# Shaping a minibinder to an HNH nuclease domain

A protein surface that mixes charged and greasy side chains poses a double problem. A binder must cover the nonpolar patches while replacing the hydrogen bonds that nearby polar groups would otherwise make with water. The target here, an HNH nuclease domain-containing protein, offered such a surface, with arginine-rich loops beside helices bearing leucine and isoleucine.

Target sequence: MTVITLKDTDPIEAHLGSLKTWKRDAKKFKQTATYDLASDSINIINKLRKENEALRKGAPAVGNFTRTPADLAFSNYIRARAGYRCQRCGTQYPPKSNGLQCSHNFSRRYYNIRFHPDNALALCHNCHNYWFSKDITKAARFLEETVGKNKLAELERLKKQPDATKRPPQSELDAIAEHYQQLIKTIQAA

Starting binder, 63 residues: DDDDGGNMTKKQMLEAVEDEIEDVGMDILELMESEDDDESKEAFIKDYLKRLKYLYKIRKYLQ

Co-folded model of the target and the binder:
Amino acid sequence: MTVITLKDTDPIEAHLGSLKTWKRDAKKFKQTATYDLASDSINIINKLRKENEALRKGAPAVGNFTRTPADLAFSNYIRARAGYRCQRCGTQYPPKSNGLQCSHNFSRRYYNIRFHPDNALALCHNCHNYWFSKDITKAARFLEETVGKNKLAELERLKKQPDATKRPPQSELDAIAEHYQQLIKTIQAA
Amino acid sequence: DDDDGGNMTKKQMLEAVEDEIEDVGMDILELMESEDDDESKEAFIKDYLKRLKYLYKIRKYLQ
């Protein structure tokens, strides 16, 4: 039995159920594009669940959806650095809130900047998911105003280096995690 | 192998879509692994799943 032990009410299972119904209806009504999207979405969720379970058990990360303790520590640091406030709209969140998210400026596939402190902002869900995915010009202006043109240019230069997507050794990832865990403690003591 | 500037090639667009699919997947994983308040977690995951559905549609179109 695959052990994916979530809370008694498992919202991922609810989402899977809805997607399976949507897939069946799309097939019944011969909506081929919709069927493919639903099928792909189910496959993504199952892959994410498998990778999440492997990470919990300490197994090596698999696939492109790999998260590490460094990713967790970095995300927590970005939110704490922002004082738990969205850097776009200013909305304040509790320290333990999913409403404030770590929004990466350049893709996490570039390991050489994945944990760079200038490569992420704390954004509320709305600003992260909706506003900046929908208006690229506005997002670019916001990034220049918030991060700075010189810092963004340096990130772009680093992203273009050979081996930018090379995963670092596990010992380096562990050191990154410890580094950000310590920075969070420093912020909380101030 | 790229077109004549200014505009993204089909290959470049597909690569950008694959990058975004991966990043949205990482956002979903972060929410699933979060120790934080679960009440909002389901709604945010649902939003990101909708975004993935859209990205898969674009990817299929570009392929």

The binder met the target through two helices and the loop between them. All structures were computed, and each effect came from comparing predicted interfaces, with nothing measured.

## The first helix and the target's loops

Variant 1 combined Asp2Pro, Gly5Tyr and Glu22Tyr, and was predicted to bind much better than the starting design. Binder positions 2 and 5 had no lasting contact with the target before or after. Glu22 had rested against the target's Asn64 and Phe65. Tyrosine kept those neighbours, reached the target's Gly63, Arg108 and Arg109, and hydrogen-bonded to its Arg114 and Asn64 backbone, while the binder settled into a new position. A ring with a polar tip plausibly suited this gap between loops, although the mutation was not tested alone. All three mutations were carried forward.

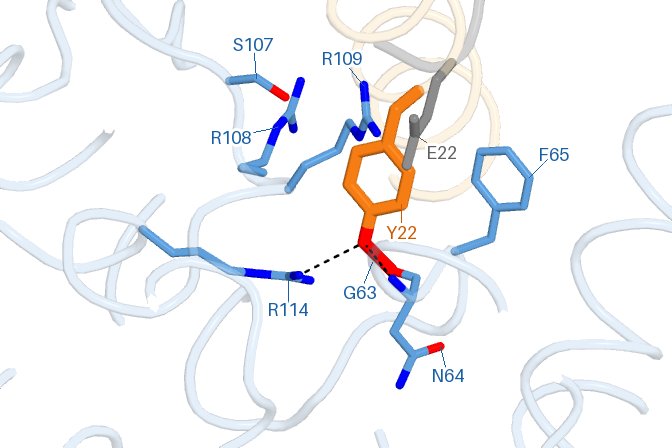
Glu22Tyr near target Asn64, Phe65, Arg108, Arg109 and Arg114, with the old side chain gray, the new one orange and target residues blue. Each close-up shows one of several predicted models, with close polar atoms joined by dashes; the discussion ignores those that don't recur across predictions.

Variant 2 carried Asp1Glu, Asp23Asn and Met32Leu, and its predicted binding was essentially unchanged from the best design so far. Asparagine at binder position 23 gave up the salt bridge to target Arg108 and a hydrogen bond to Ser107, but retained the backbone hydrogen bonds with Arg108, suggesting that the charge was dispensable. Leu32 touched target Ile12, as methionine had, and also His15. Position 1 stayed clear of the target. The mutations were not kept.

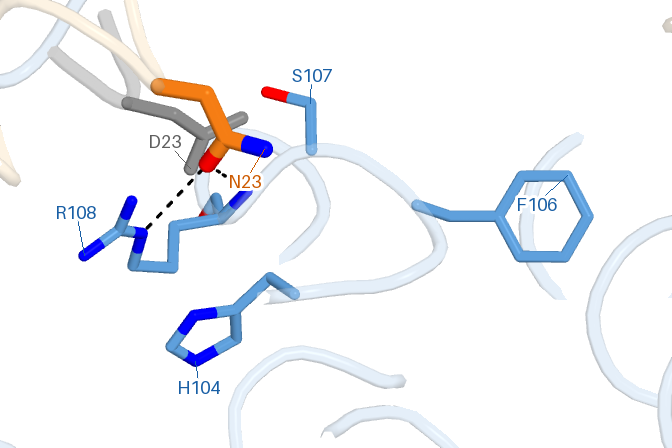
Asp23Asn beside target Ser107 and Arg108.

Variant 3 introduced Glu20Lys and Gly25Ile, and the predicted effect was positive. Binder position 20 made no persistent contact in either form. Gly25 had only grazed the target's Leu48 and Phe65, whereas isoleucine nestled against both. Filling that nonpolar space was the likeliest explanation, though Lys20 could have contributed by stabilizing the helix. With both mutations retained, this became the best design so far.

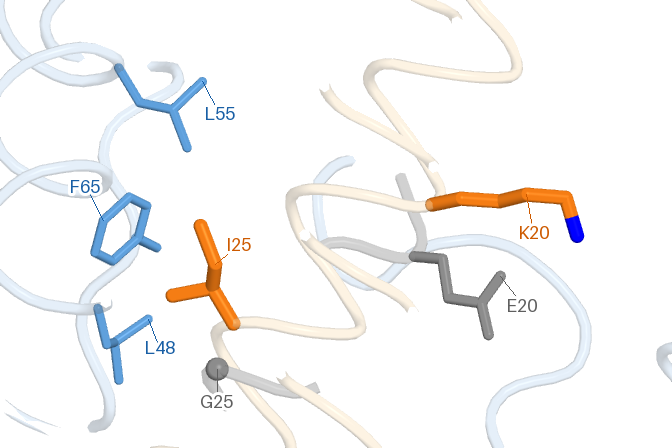
Gly25Ile and Glu20Lys, with target Leu48, Leu55 and Phe65.

Variant 4, with Met26Lys, Leu31Tyr and Phe44Tyr, was expected to be a much weaker binder and was discarded. The binder's Met26 had lain across target Phe65, Thr66, Arg67 and Arg108. Lysine hydrogen-bonded to the Phe65 backbone but brought a positive charge close to target Arg114, a probable source of repulsion. In the displaced binder, Tyr31 still met target Asn98, while Tyr44 kept His125 but lost phenylalanine's contacts with Asn98 and Gly99.

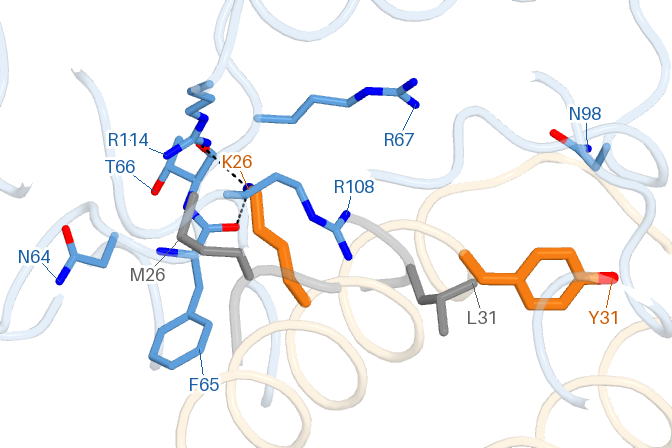
Met26Lys and Leu31Tyr, with target Phe65, Arg67, Asn98, Arg108 and Arg114.

## The connecting loop and the two helices around it

Variant 5 brought together Met32Glu, Asp36Met and Tyr48Asp, and was predicted to bind worse. The binder's Tyr48 had hydrogen-bonded to target Gln101, His128 and Asn129, but the short aspartate hardly reached that surface. As the binder moved, position 32 exchanged target Ile12 for a hydrogen bond to Asn52 and a salt bridge to Arg56, and position 36 left target Lys96 for Asn98. The new polar bonds apparently did not offset the losses, and the variant was dropped.

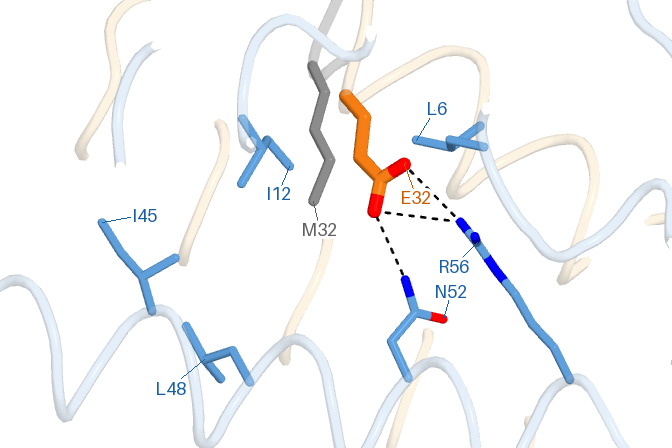
Met32Glu near target Ile12, Asn52 and Arg56.

Variant 6 paired Glu30Leu with Tyr48Phe. The predicted effect was negative, and neither was kept. The binder's Glu30 had formed salt bridges with target Arg67 and Arg79 and a hydrogen bond with Ser75; leucine merely leaned on Arg67. Phe48 remained against target Gln101, His125 and His128 but, lacking a hydroxyl, made none of tyrosine's hydrogen bonds. The binder also shifted. Both mutations removed polar bonds, so either could have been responsible.

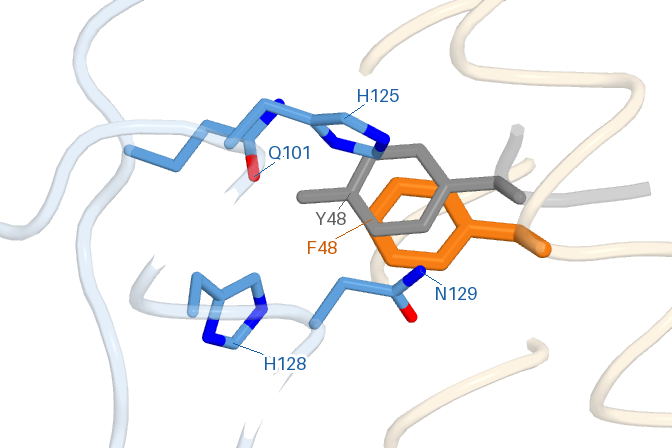
Tyr48Phe among target Gln101, His125, His128 and Asn129.

Variant 7, containing Asp3Phe and Asp36Met, was expected to be a weaker binder and was set aside. Phe3 gave the previously free binder tail a contact with target Ala140 and Leu152. Met36 again moved from target Lys96 to Asn98, and the repositioned binder lost the contacts that its Leu31, Ser34 and Phe44 had made with Asn98. Methionine may have crowded out its own neighbours.

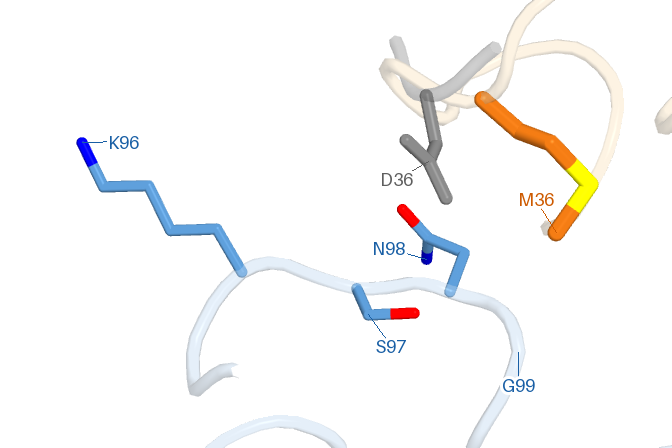
Asp36Met beside target Lys96, Ser97, Asn98 and Gly99.

## The middle of the first helix and the end of the second

Variant 8 made the mutations Tyr22Glu and Met26His, with a strongly negative predicted effect, and was rejected. The binder's Glu22 formed a salt bridge with target Arg56 but no longer reached Arg108, Arg109 or Arg114. His26 bonded to the target's Asn64 backbone and lost methionine's contacts with Phe65, Thr66 and Arg67. Binder Asp19 also let go of target Ser107, Arg109 and Tyr110, suggesting that the helix had slid out of its seat.

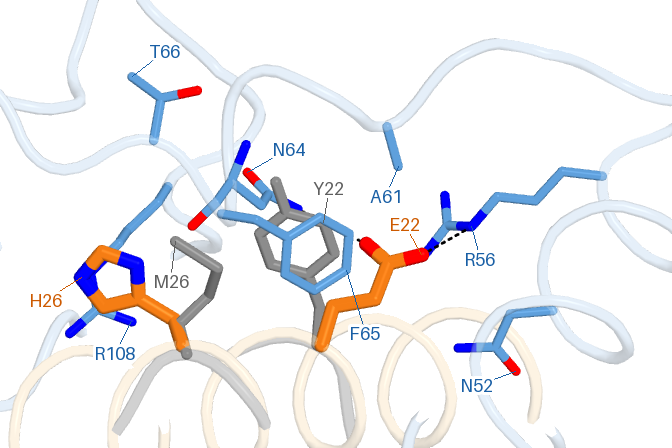
Tyr22Glu and Met26His near target Arg56, Asn64, Phe65 and Arg108, with the old binder overlaid on the new pose.

Variant 9 combined Glu30Gln, Leu31Gly and Tyr56Asp. It was predicted to bind far worse and went no further. Neutral Gln30 lost the salt bridges to target Arg67 and Arg79 and met Phe65 instead as the binder moved. Gly31 lost target Asn98 and may have loosened the helix. Where the binder's Tyr56 had lain against target Glu51, aspartate paired with target Lys47 but sat near the like charge of Glu51.

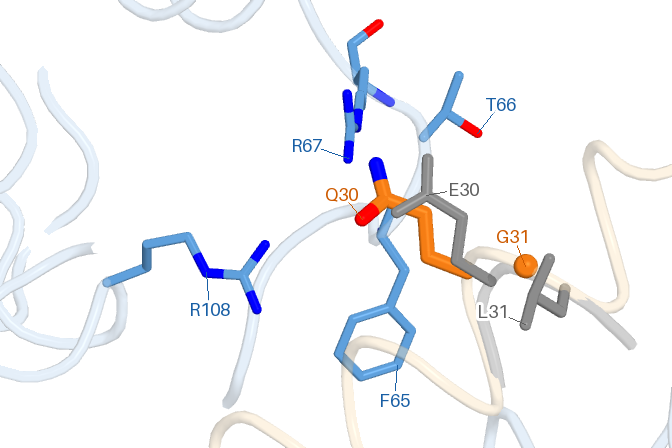
Glu30Gln and Leu31Gly near target Phe65, Arg67 and Arg108, with the old binder overlaid on the new pose.

Variant 10 carried Glu30Ile and Tyr56Trp, and was expected to bind more weakly. The binder's Trp56 left target Glu51 and spread over the target's Ile44, Lys47 and Leu48. Ile30 still touched target Arg67 but could form neither the salt bridges nor the hydrogen bond to Ser75. The added aromatic surface seemed not to repay that loss, and the pair was not adopted.

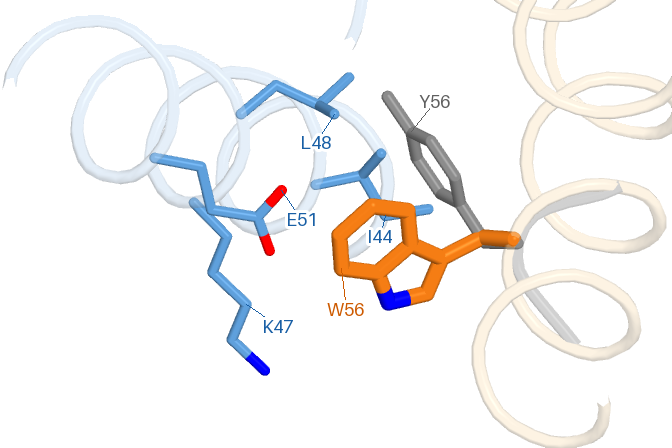
Tyr56Trp against target Ile44, Lys47, Leu48 and Glu51, with the old binder overlaid on the new pose.

Variant 11, with Asp23Gly, Glu30Gln and Tyr48Ser, had a strongly negative predicted effect and was discarded. The prediction could not place this binder reliably, so its new contacts were unknown. The original residues had bonded to separate parts of the target: Asp23 to Ser107 and Arg108, Glu30 to Arg67, Ser75 and Arg79, and Tyr48 to Gln101, His128 and Asn129. Changing them together may have left too little to fix the orientation.

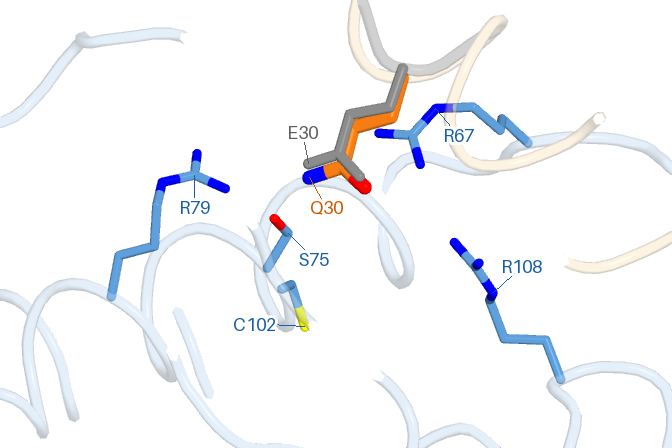
Glu30Gln near target Arg67, Ser75 and Arg79, with the variant overlaid on the earlier design's pose.

## The second helix and its partners on the first

Variant 12 joined Met26Tyr to Phe44Asn. It was predicted to bind much worse, and neither mutation was retained. The binder's Tyr26 hydrogen-bonded to target Asp71 but lost Thr66 and Arg67. Its Asn44 hydrogen-bonded to target His125 but no longer covered Asn98 and Gly99. The binder was displaced, and the new bonds appeared to be poor substitutes for the fit of flexible methionine and broad phenylalanine.

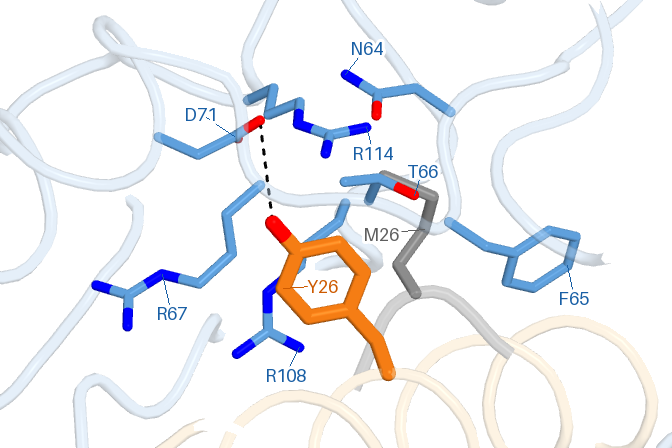
Met26Tyr among target Phe65, Thr66, Arg67, Asp71 and Arg108.

Variant 13 introduced Asp47Gly, Leu49Ile and Tyr56Glu, and was expected to be a far weaker binder. Gly47 removed a hydrogen bond to target His125, and binder position 49 moved from target Ile44 to Ser41. The binder's Glu56, like aspartate before it, paired with target Lys47 while approaching the negative Glu51. Glycine and a branched isoleucine could also have strained the helix in this shifted complex. The variant was dropped.

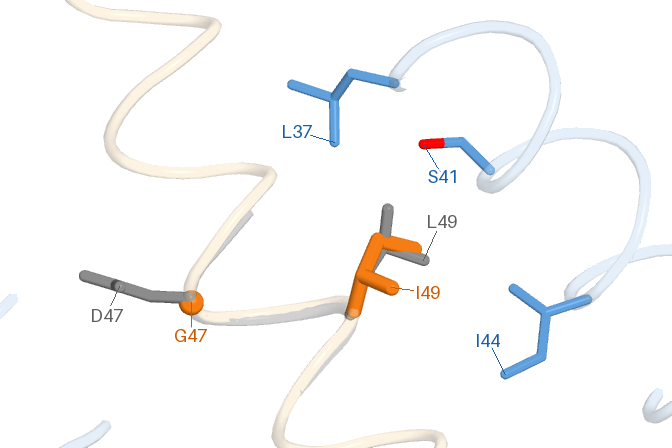
Leu49Ile and Asp47Gly, with target Leu37, Ser41 and Ile44 and the old binder overlaid on the new pose.

Variant 14 contained Tyr22Glu, Tyr48Leu and Arg51Phe. Its predicted effect was strongly negative, and it was not kept. Binder Glu22 made only a salt bridge to target Arg109, no longer spanning the loops. The binder's Leu48 touched target His125 without any hydrogen bonds, and Phe51 traded arginine's bond to target Asn129 for contact with Ser133. Losing polar bonds on both helices probably explained the decline.

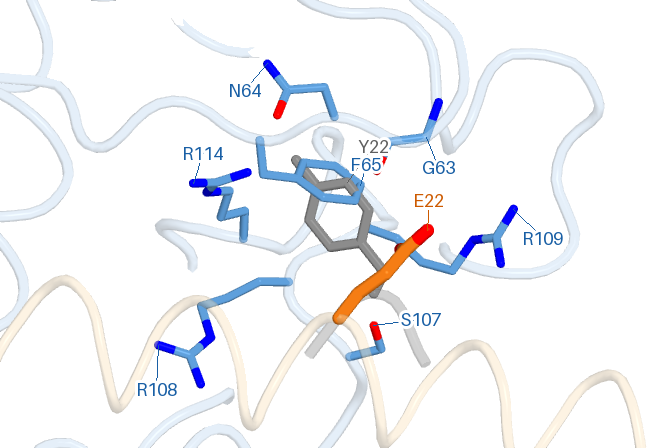
Tyr22Glu between target Asn64, Phe65, Arg108, Arg109 and Arg114.

Variant 15, bearing Ile25Asn, Met26Glu and Phe44Asn, was predicted to bind far worse and was rejected. In the relocated binder, Asn25 left the target's Leu48 and Phe65 for its Ile44, and binder Asn44 retained only target His125. Glu26 gained a salt bridge to target Arg114 but lost Phe65, Thr66 and Arg67. Complementary charge seemed unable to make up for the lost nonpolar packing.

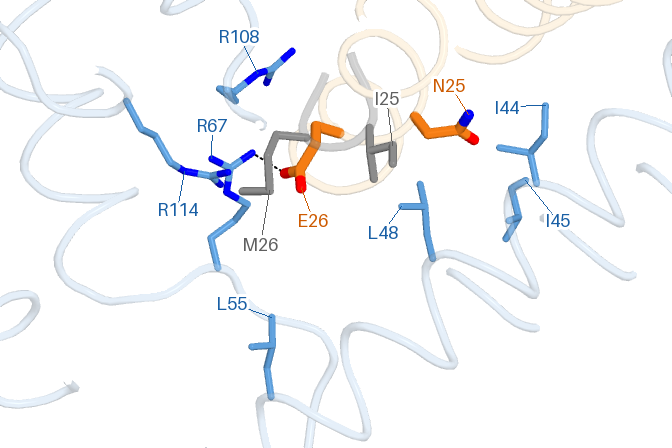
Met26Glu and Ile25Asn near target Ile44, Leu48, Arg108 and Arg114.

## The edges of the interface

Variant 16 placed lysines at two positions, Met32Lys and Tyr56Lys, and the predicted effect was neutral. Neither lysine held a lasting contact, so the interactions with target Ile12 and Glu51 disappeared, and the binder moved. Those contacts therefore appeared to contribute little. The best design so far stayed as it was.

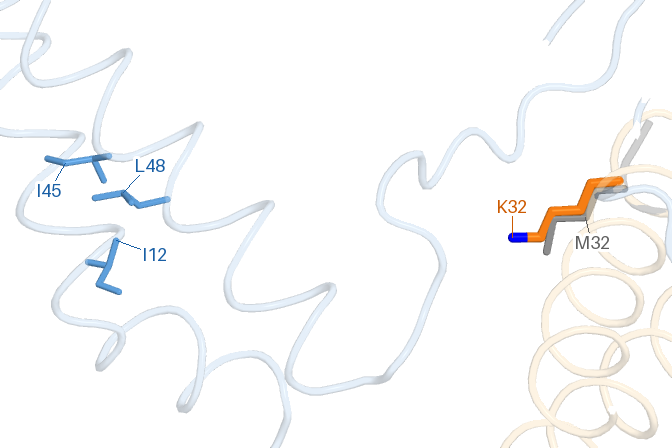
Met32Lys near target Ile12, Ile45 and Leu48.

Variant 17 carried Glu15Gln and Leu49Phe, and was expected to bind about as well as the best design so far. Binder position 15 only brushed target Arg109 and Tyr110 in either form. Phe49 exchanged target Ile44 for Ser41 and Ile45, apparently swapping one modest contact for another. These mutations were not adopted.

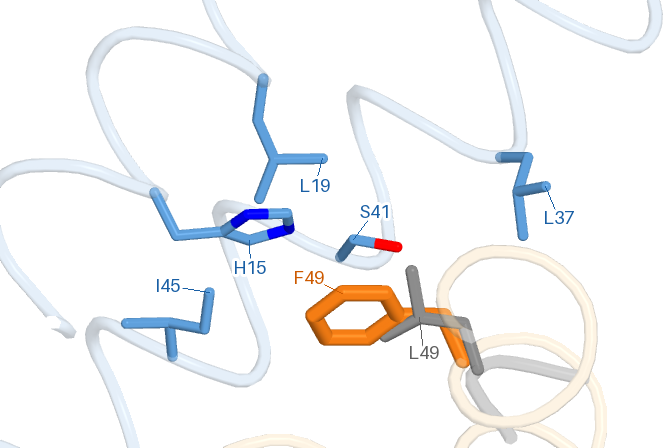
Leu49Phe near target Ser41 and Ile45, with the old binder overlaid on the new pose.

## What this target wants from a binder

The best design overall was variant 3, which differed from the start by Asp2Pro, Gly5Tyr, Glu20Lys, Glu22Tyr and Gly25Ile. It was predicted to bind much better than the starting design, with a confidently modelled interface.

Final sequence: DPDDYGNMTKKQMLEAVEDKIYDVIMDILELMESEDDDESKEAFIKDYLKRLKYLYKIRKYLQ

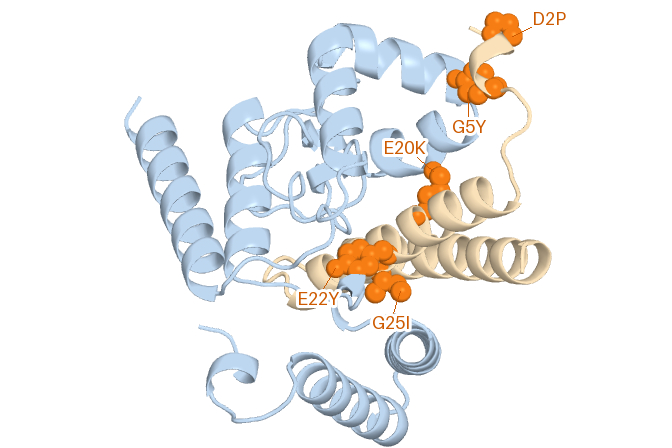
The final complex, with the target pale blue, the binder pale orange and side chains that differ from the start as orange spheres.

Because mutations came in groups, each position's role remained an inference. On the binder's first helix, the predictions favored tyrosine at 22 to bridge the target's loops, a nonpolar side chain at 25 against target Leu48 and Phe65, methionine at 26, and glutamate at 30 facing target Arg67 and Arg79. Binder Asp19 and Asp23 held the target's Ser107 to Tyr110 loop, with asparagine tolerated at 23. On the second helix, they favored phenylalanine at 44 over target Asn98, Gly99 and His125, and tyrosine at 48, its hydroxyl bonded to target Gln101, His128 and Asn129.

Binder positions 32, 49 and 56 accepted some substitutions. The predictions argued against charged or ring-bearing replacements for Met26, removing the charge at 30, more polar residues at 44, methionine at 36, glycine within the helices, and an acid at 56 beside target Glu51. A new salt bridge was no sign of improvement when it came at the expense of a close existing fit.